Recognizing a ryegrass protein with a helical minibinder

The target, a reverse transcriptase zinc-binding domain-containing protein from Lolium multiflorum, presents a largely helical surface where aromatic and aliphatic side chains lie among charged ones. A binder must cover the nonpolar groups while leaving the polar ones with either a partner or access to water.

Target sequence: MLAIRGWPHDPLCPLCLRAPETAEHLCKECPFTMAIWNQIKSWDNDDIIDTSHDYSSTSEWWDAMISGKTNKDQNRSSGRFLYVLWNAWKERNRRIFTARRLTYLEVADITREDILQRDRAINGFGPAIPAEPD

Starting binder, 67 residues: WYAVGIYLDFVKEEKEMFKEVKESAKNSKDKEYGKDLVKEFKREAKEFMTILASLVKRLIIEQKKNQ

Here is the predicted structure of the unmutated complex.
Amino acid sequence: MLAIRGWPHDPLCPLCLRAPETAEHLCKECPFTMAIWNQIKSWDNDDIIDTSHDYSSTSEWWDAMISGKTNKDQNRSSGRFLYVLWNAWKERNRRIFTARRLTYLEVADITREDILQRDRAINGFGPAIPAEPD
Amino acid sequence: WYAVGIYLDFVKEEKEMFKEVKESAKNSKDKEYGKDLVKEFKREAKEFMTILASLVKRLIIEQKKNQ
């Protein structure tokens, strides 16, 4: 059931309930999105994306992430960045438009599977020696 | 091309989400509320997708510098 006429729902972010929802908040500031990131980094055991620095904008964070890297490393880190943002956006919409909600761990699982599926399409089979070392 | 492919898949999925939002609004008893819901989702989706497009553009520019 939709809310009272005017603004259709509480202006707070449906993921964290701590700040007004903007696209910039969702992408950079939201604790839910940050929890997804930290879970992904825990599984990958690498530091290709710095989540500890307070960048002034999502674009500044992105630029820092891709600066000074090879094209291969830029593709790896940018892909993870895009899938995390996308899956946070999908969960935000799920919570607004359906009765379903996922935990940040479940969203992180989906995100990891998306990343692995994209990697398989490029590299072939996962259990074999990587076709493209380095 | 890698990030472009990802972005284009997201655009396709966003179009499907928009169809679902429109269908939900069509079934609303309050037609004016349904219109507001579609309008707000369209605005919010455009804002989010604009951020993604900007990020991909920045990556393309940076990769051209690497050549």

All structures and binding effects here are model predictions, and experiments might show otherwise.

The binder lays two helices across the site. Each trial mutates the reference, the best design so far, and mutations are carried forward only when predicted binding improves.

Trial 1 is N66Y: predicted binding holds steady versus the reference. Near the end of the binder's second helix, N66 hydrogen-bonds to target N71 and the backbone of target K69. Tyrosine finds no lasting contact, which suggests that these peripheral bonds contribute little.

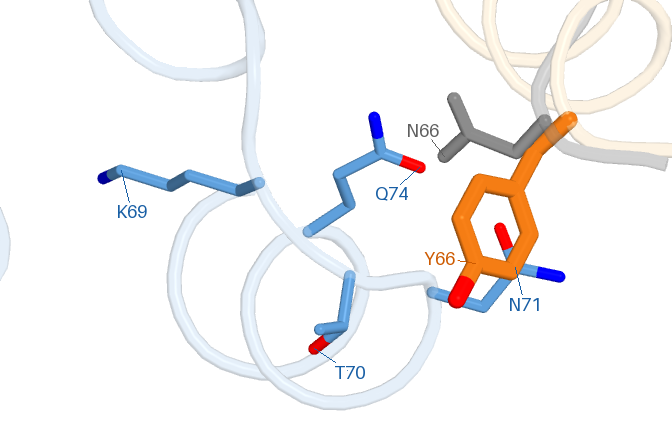
N66Y beside target K69, N71 and Q74, with the old side chain gray, the new one orange and target residues blue. In every panel, a dashed line is a polar contact in that particular model; the text goes by what most predictions agree on, which may be fewer bonds.

In trial 2, Y33I+L37Q is predicted to bind about as well as the reference. In the second helix, isoleucine gives up the tyrosine's contacts with target L2 and A3, while glutamine rests against target F97 as leucine does. Neither original side chain appears essential.

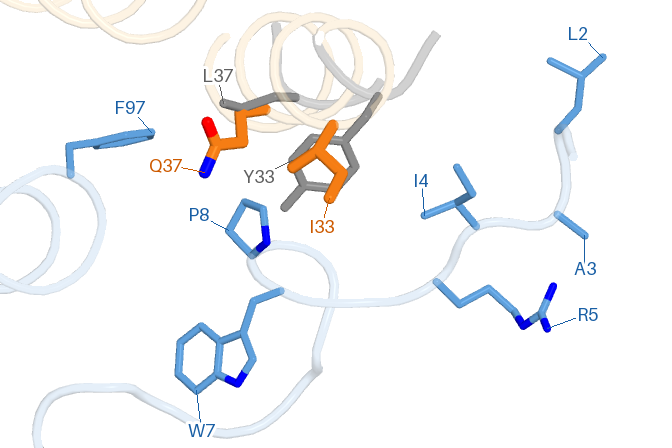
Y33I+L37Q with target L2, A3, W7 and F97.

With E44S, in trial 3, predicted affinity improves over the reference. Midway along the second helix, glutamate forms a salt bridge with target R92 but sits near the like charge of target E21. Serine hydrogen-bonds to the arginine instead. Relief of repulsion is a plausible but incomplete explanation, since binder E40 now takes over both the salt bridge and the proximity to target E21. E44S is carried forward.

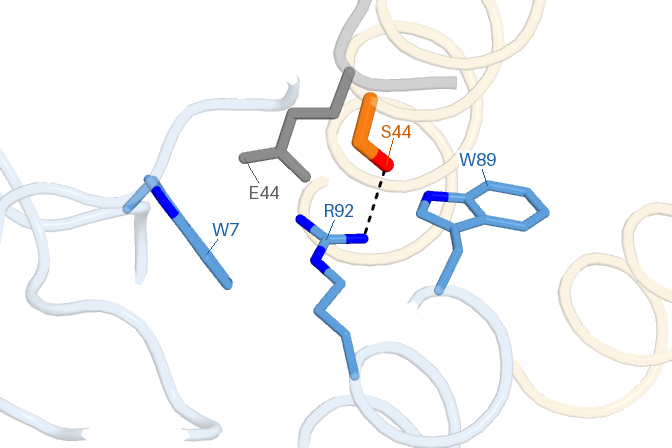
E44S with target W7, W89 and R92.

Trial 4 is D36W+E40N: computed binding improves over the reference. In the second helix, an aspartate that only grazes target G6 becomes a tryptophan lying against target W7 and I96. Binder N40 hydrogen-bonds to target R92 without bringing a negative charge near target E21. That glutamate now pairs with binder R43, and binder S44 gains a hydrogen bond to target W89. Nonpolar burial and better charge balance may both help, but the trial cannot separate them. Both mutations are kept.

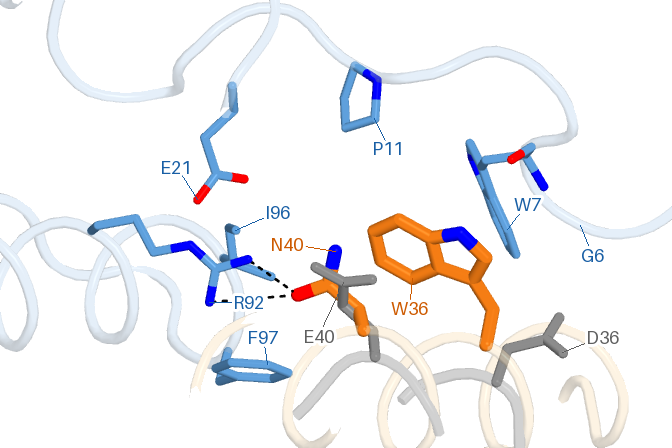
D36W+E40N with target G6, W7, E21, R92 and I96.

Versus the reference, I6H+R43M in trial 5 is expected to bind about equally well. In the first helix, histidine keeps the isoleucine's contacts with target Y83 and R118 but loses target L82. Methionine makes no stable contact, removing both an attraction to target E21 and a repulsion from target R92, effects that may offset each other.

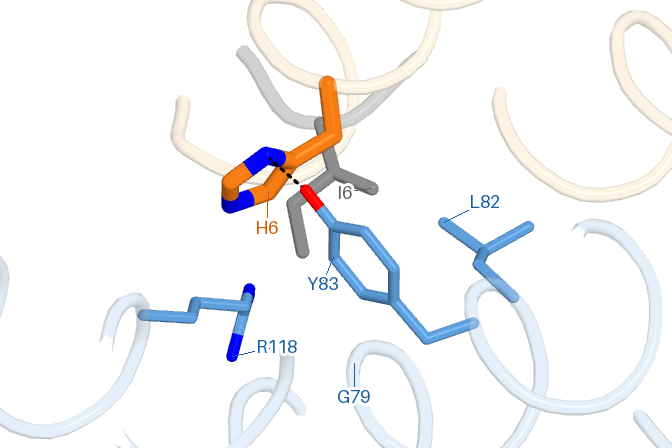
I6H with target L82, Y83 and R118.

With G5D+F48A, in trial 6, modelled affinity is retained. Binder position 5, in the first helix, only brushes target R118 in either form. In the second helix, F48 reaches target L26, C27, L85, W86 and W89, whereas alanine touches only W89. Binder M49 and L52 gain contact with target W86, which may compensate for the missing ring.

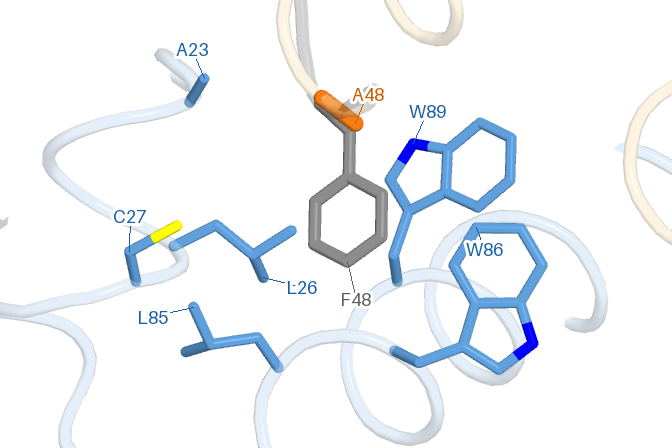
F48A with target L26, C27, L85, W86 and W89.

Trial 7 is S44T+I51V: predicted binding deteriorates versus the reference. Threonine keeps the hydrogen bond to target R92 and touches target W89, but no longer hydrogen-bonds to it. Farther along the second helix, the shorter valine scarcely reaches target A23 and C27, which isoleucine covers. Binder W36 also loses target I96, and binder R43 its salt bridge. Either the added methyl group or the missing one could be responsible, and neither mutation is kept.

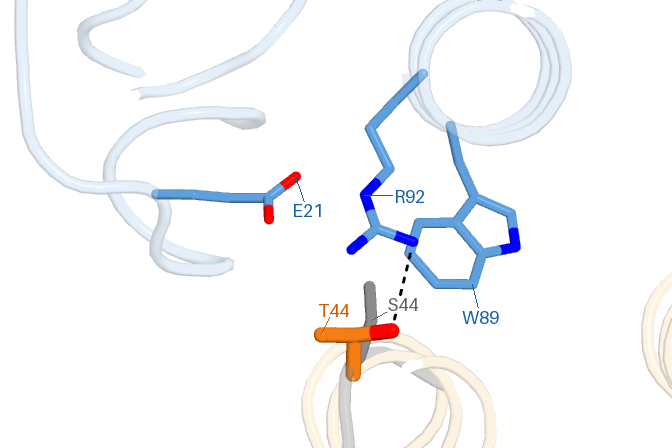
S44T with target E21, W89 and R92.

Versus the reference, W1Q in trial 8 is predicted to bind better. Neither residue at the binder's N-terminus makes lasting contact with the target. Elsewhere, binder Q63 gains a hydrogen bond to the backbone of target N71, and binder Y2 loses one to target D119. These contacts do not explain the gain. W1Q joins the reference.

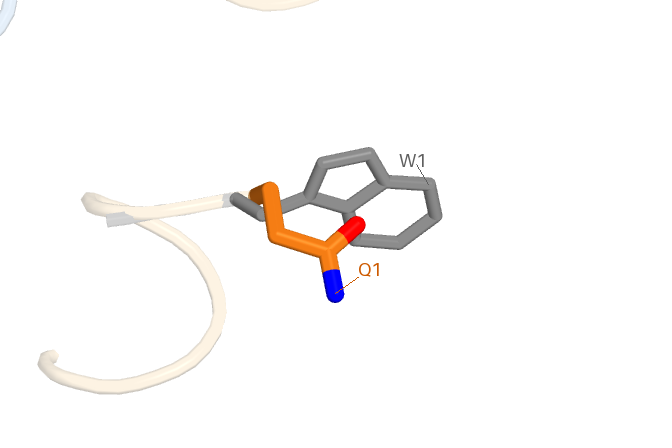
W1Q, with no target residue close enough to be drawn.

With L37V, in trial 9, computed affinity stays at the reference level. Valine preserves the leucine's contact with target F97, although binder V21 loses its own contact with that ring. Together with the earlier glutamine, this suggests a position with loose requirements.

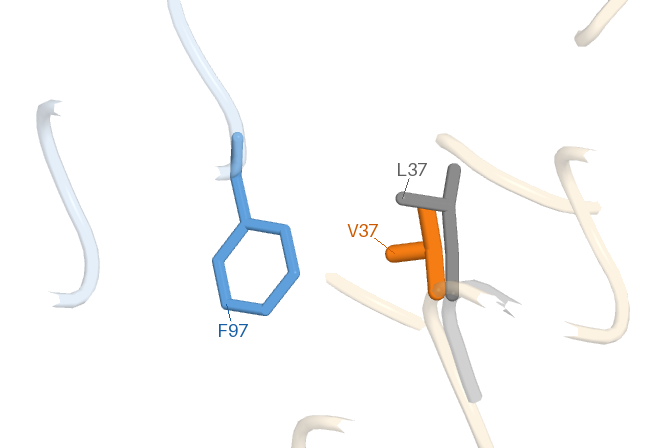
L37V with target F97.

Trial 10 is F48I: modelled binding holds steady. Isoleucine touches target A23 and W89, a smaller footprint than that of phenylalanine. As with alanine, binder M49 and L52 come into contact with target W86, supporting the inference that neighbours can share the work of covering this patch.

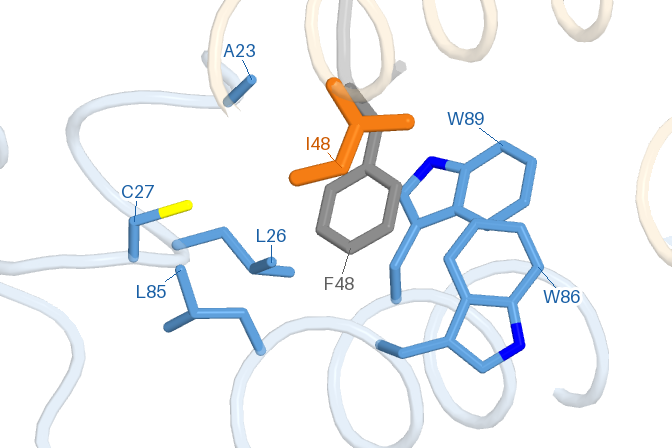
F48I with target A23, L26, C27, L85, W86 and W89.

In trial 11, E32K is expected to bind as well as the reference. Early in the second helix, glutamate has no regular target partner, while lysine lies against target W7. Its methylene chain suits an aromatic face, but the added contact brings no evident advantage.

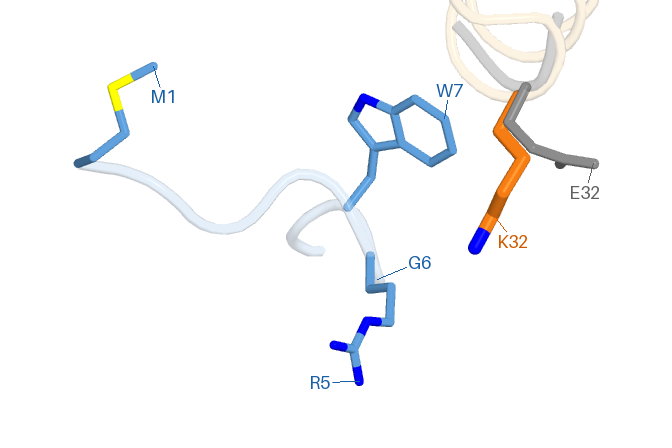
E32K with target R5, G6 and W7.

With Y33D, in trial 12, predicted affinity is retained. The tyrosine, which in this reference touches target W7, gives way to an aspartate touching target L2. Since isoleucine is also tolerated, an aromatic ring seems unnecessary here.

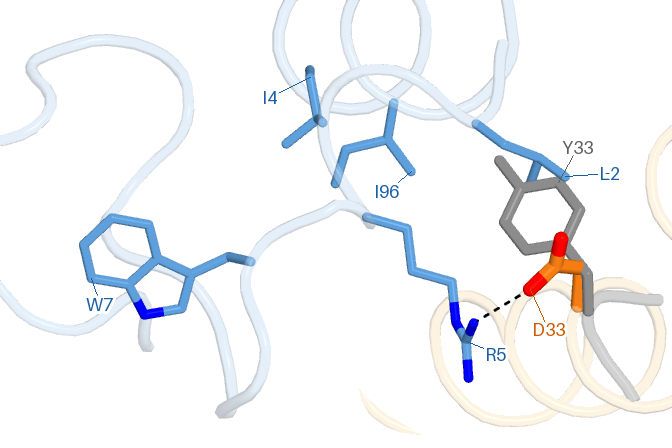
Y33D with target L2, R5 and W7.

Trial 13 is E62Q: computed binding holds steady versus the reference. Late in the second helix, both acid and amide rest against target I66. The contact presumably relies on their shared carbon chain and has no need of a charge.

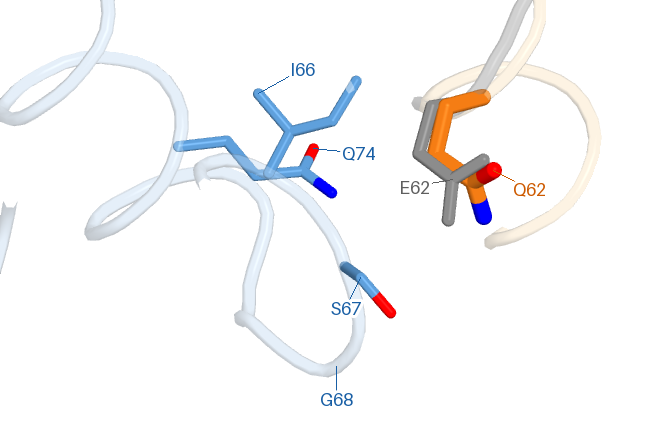
E62Q with target I66, S67 and Q74.

Versus the reference, E62T in trial 14 is predicted to bind equally well. The shorter, branched threonine still reaches target I66. Binder N66 loses its hydrogen bond to the backbone of target K69, again without apparent cost.

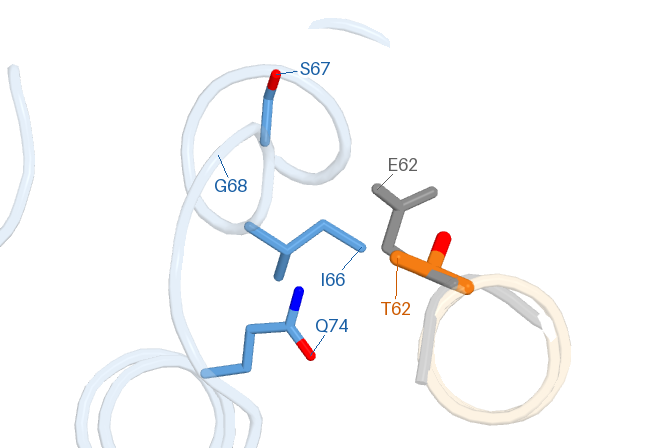
E62T with target I66, S67 and Q74.

With E13L, in trial 15's neighbourhood of choices set aside, the mutation tested is D30L, and modelled affinity is retained. Neither aspartate nor leucine at this position, in the loop between the binder's helices, engages the target steadily, so the added nonpolar surface appears to have nothing on the target to cover.

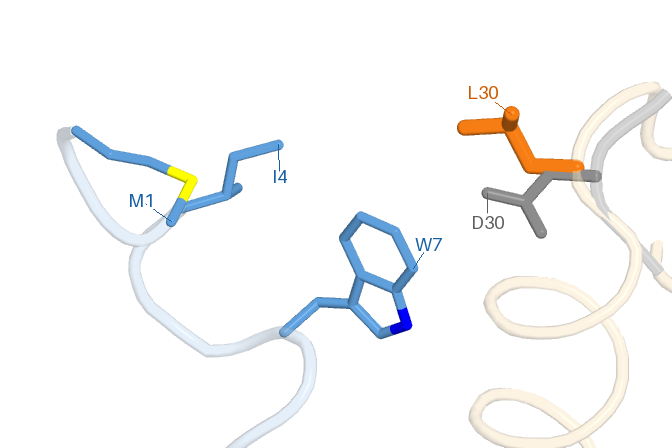
D30L with target M1, I4 and W7.

Trial 16 is E13L: predicted binding holds steady. In the first helix, glutamate lies against target W86, hydrogen-bonds to it and forms a salt bridge with target K90. Leucine keeps only the nonpolar contact. The polar bonds may do little more than repay the cost of taking a carboxylate out of water.

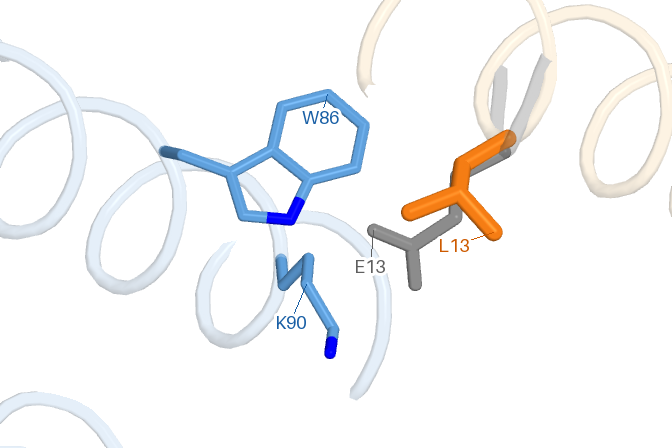
E13L with target W86 and K90.

The best design of the series carries W1Q+D36W+E40N+E44S. It ranks far above the start in predicted binding, and its interface is modelled with confidence.

Final sequence: QYAVGIYLDFVKEEKEMFKEVKESAKNSKDKEYGKWLVKNFKRSAKEFMTILASLVKRLIIEQKKNQ

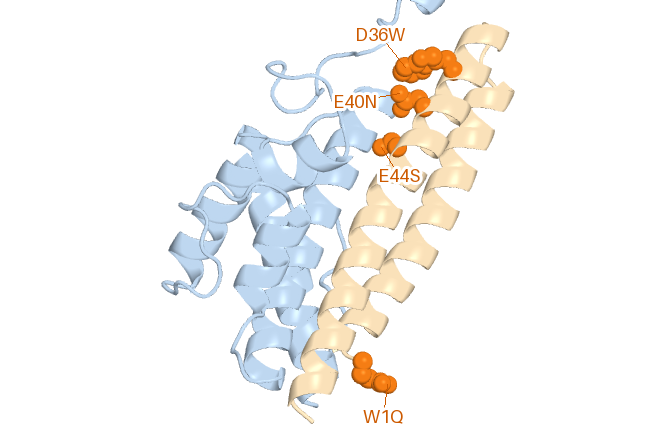
The final complex, with the target pale blue, the binder pale orange and the side chains that differ from the start as orange spheres.

The predictions favor a long nonpolar face with polar partners along its border. Binder I6, F10 and M17 cover the target surface around L82, Y83, W86 and W89. Binder F41, F48, I51, L52, L55 and L59 run from target F97 past C27 to W62 and I66. Binder D9 and R58 pair with target R118 and D63, respectively. Most of these positions are untested, and position 48 accepts smaller nonpolar residues despite its broad contacts.

The clearest preferences lie near target W7, E21 and R92. Here the predictions favor a small, neutral hydrogen-bonding residue at binder position 44, and a large aromatic at 36 together with a neutral amide at 40. They also prefer glutamine to tryptophan at position 1, for reasons the contacts leave open. Binder positions 13, 30, 32, 33, 37, 62 and 66 tolerate the substitutions tried. The changes to avoid are returning an acid to position 44, beside target E21, and combining threonine there with a shortened side chain at 51.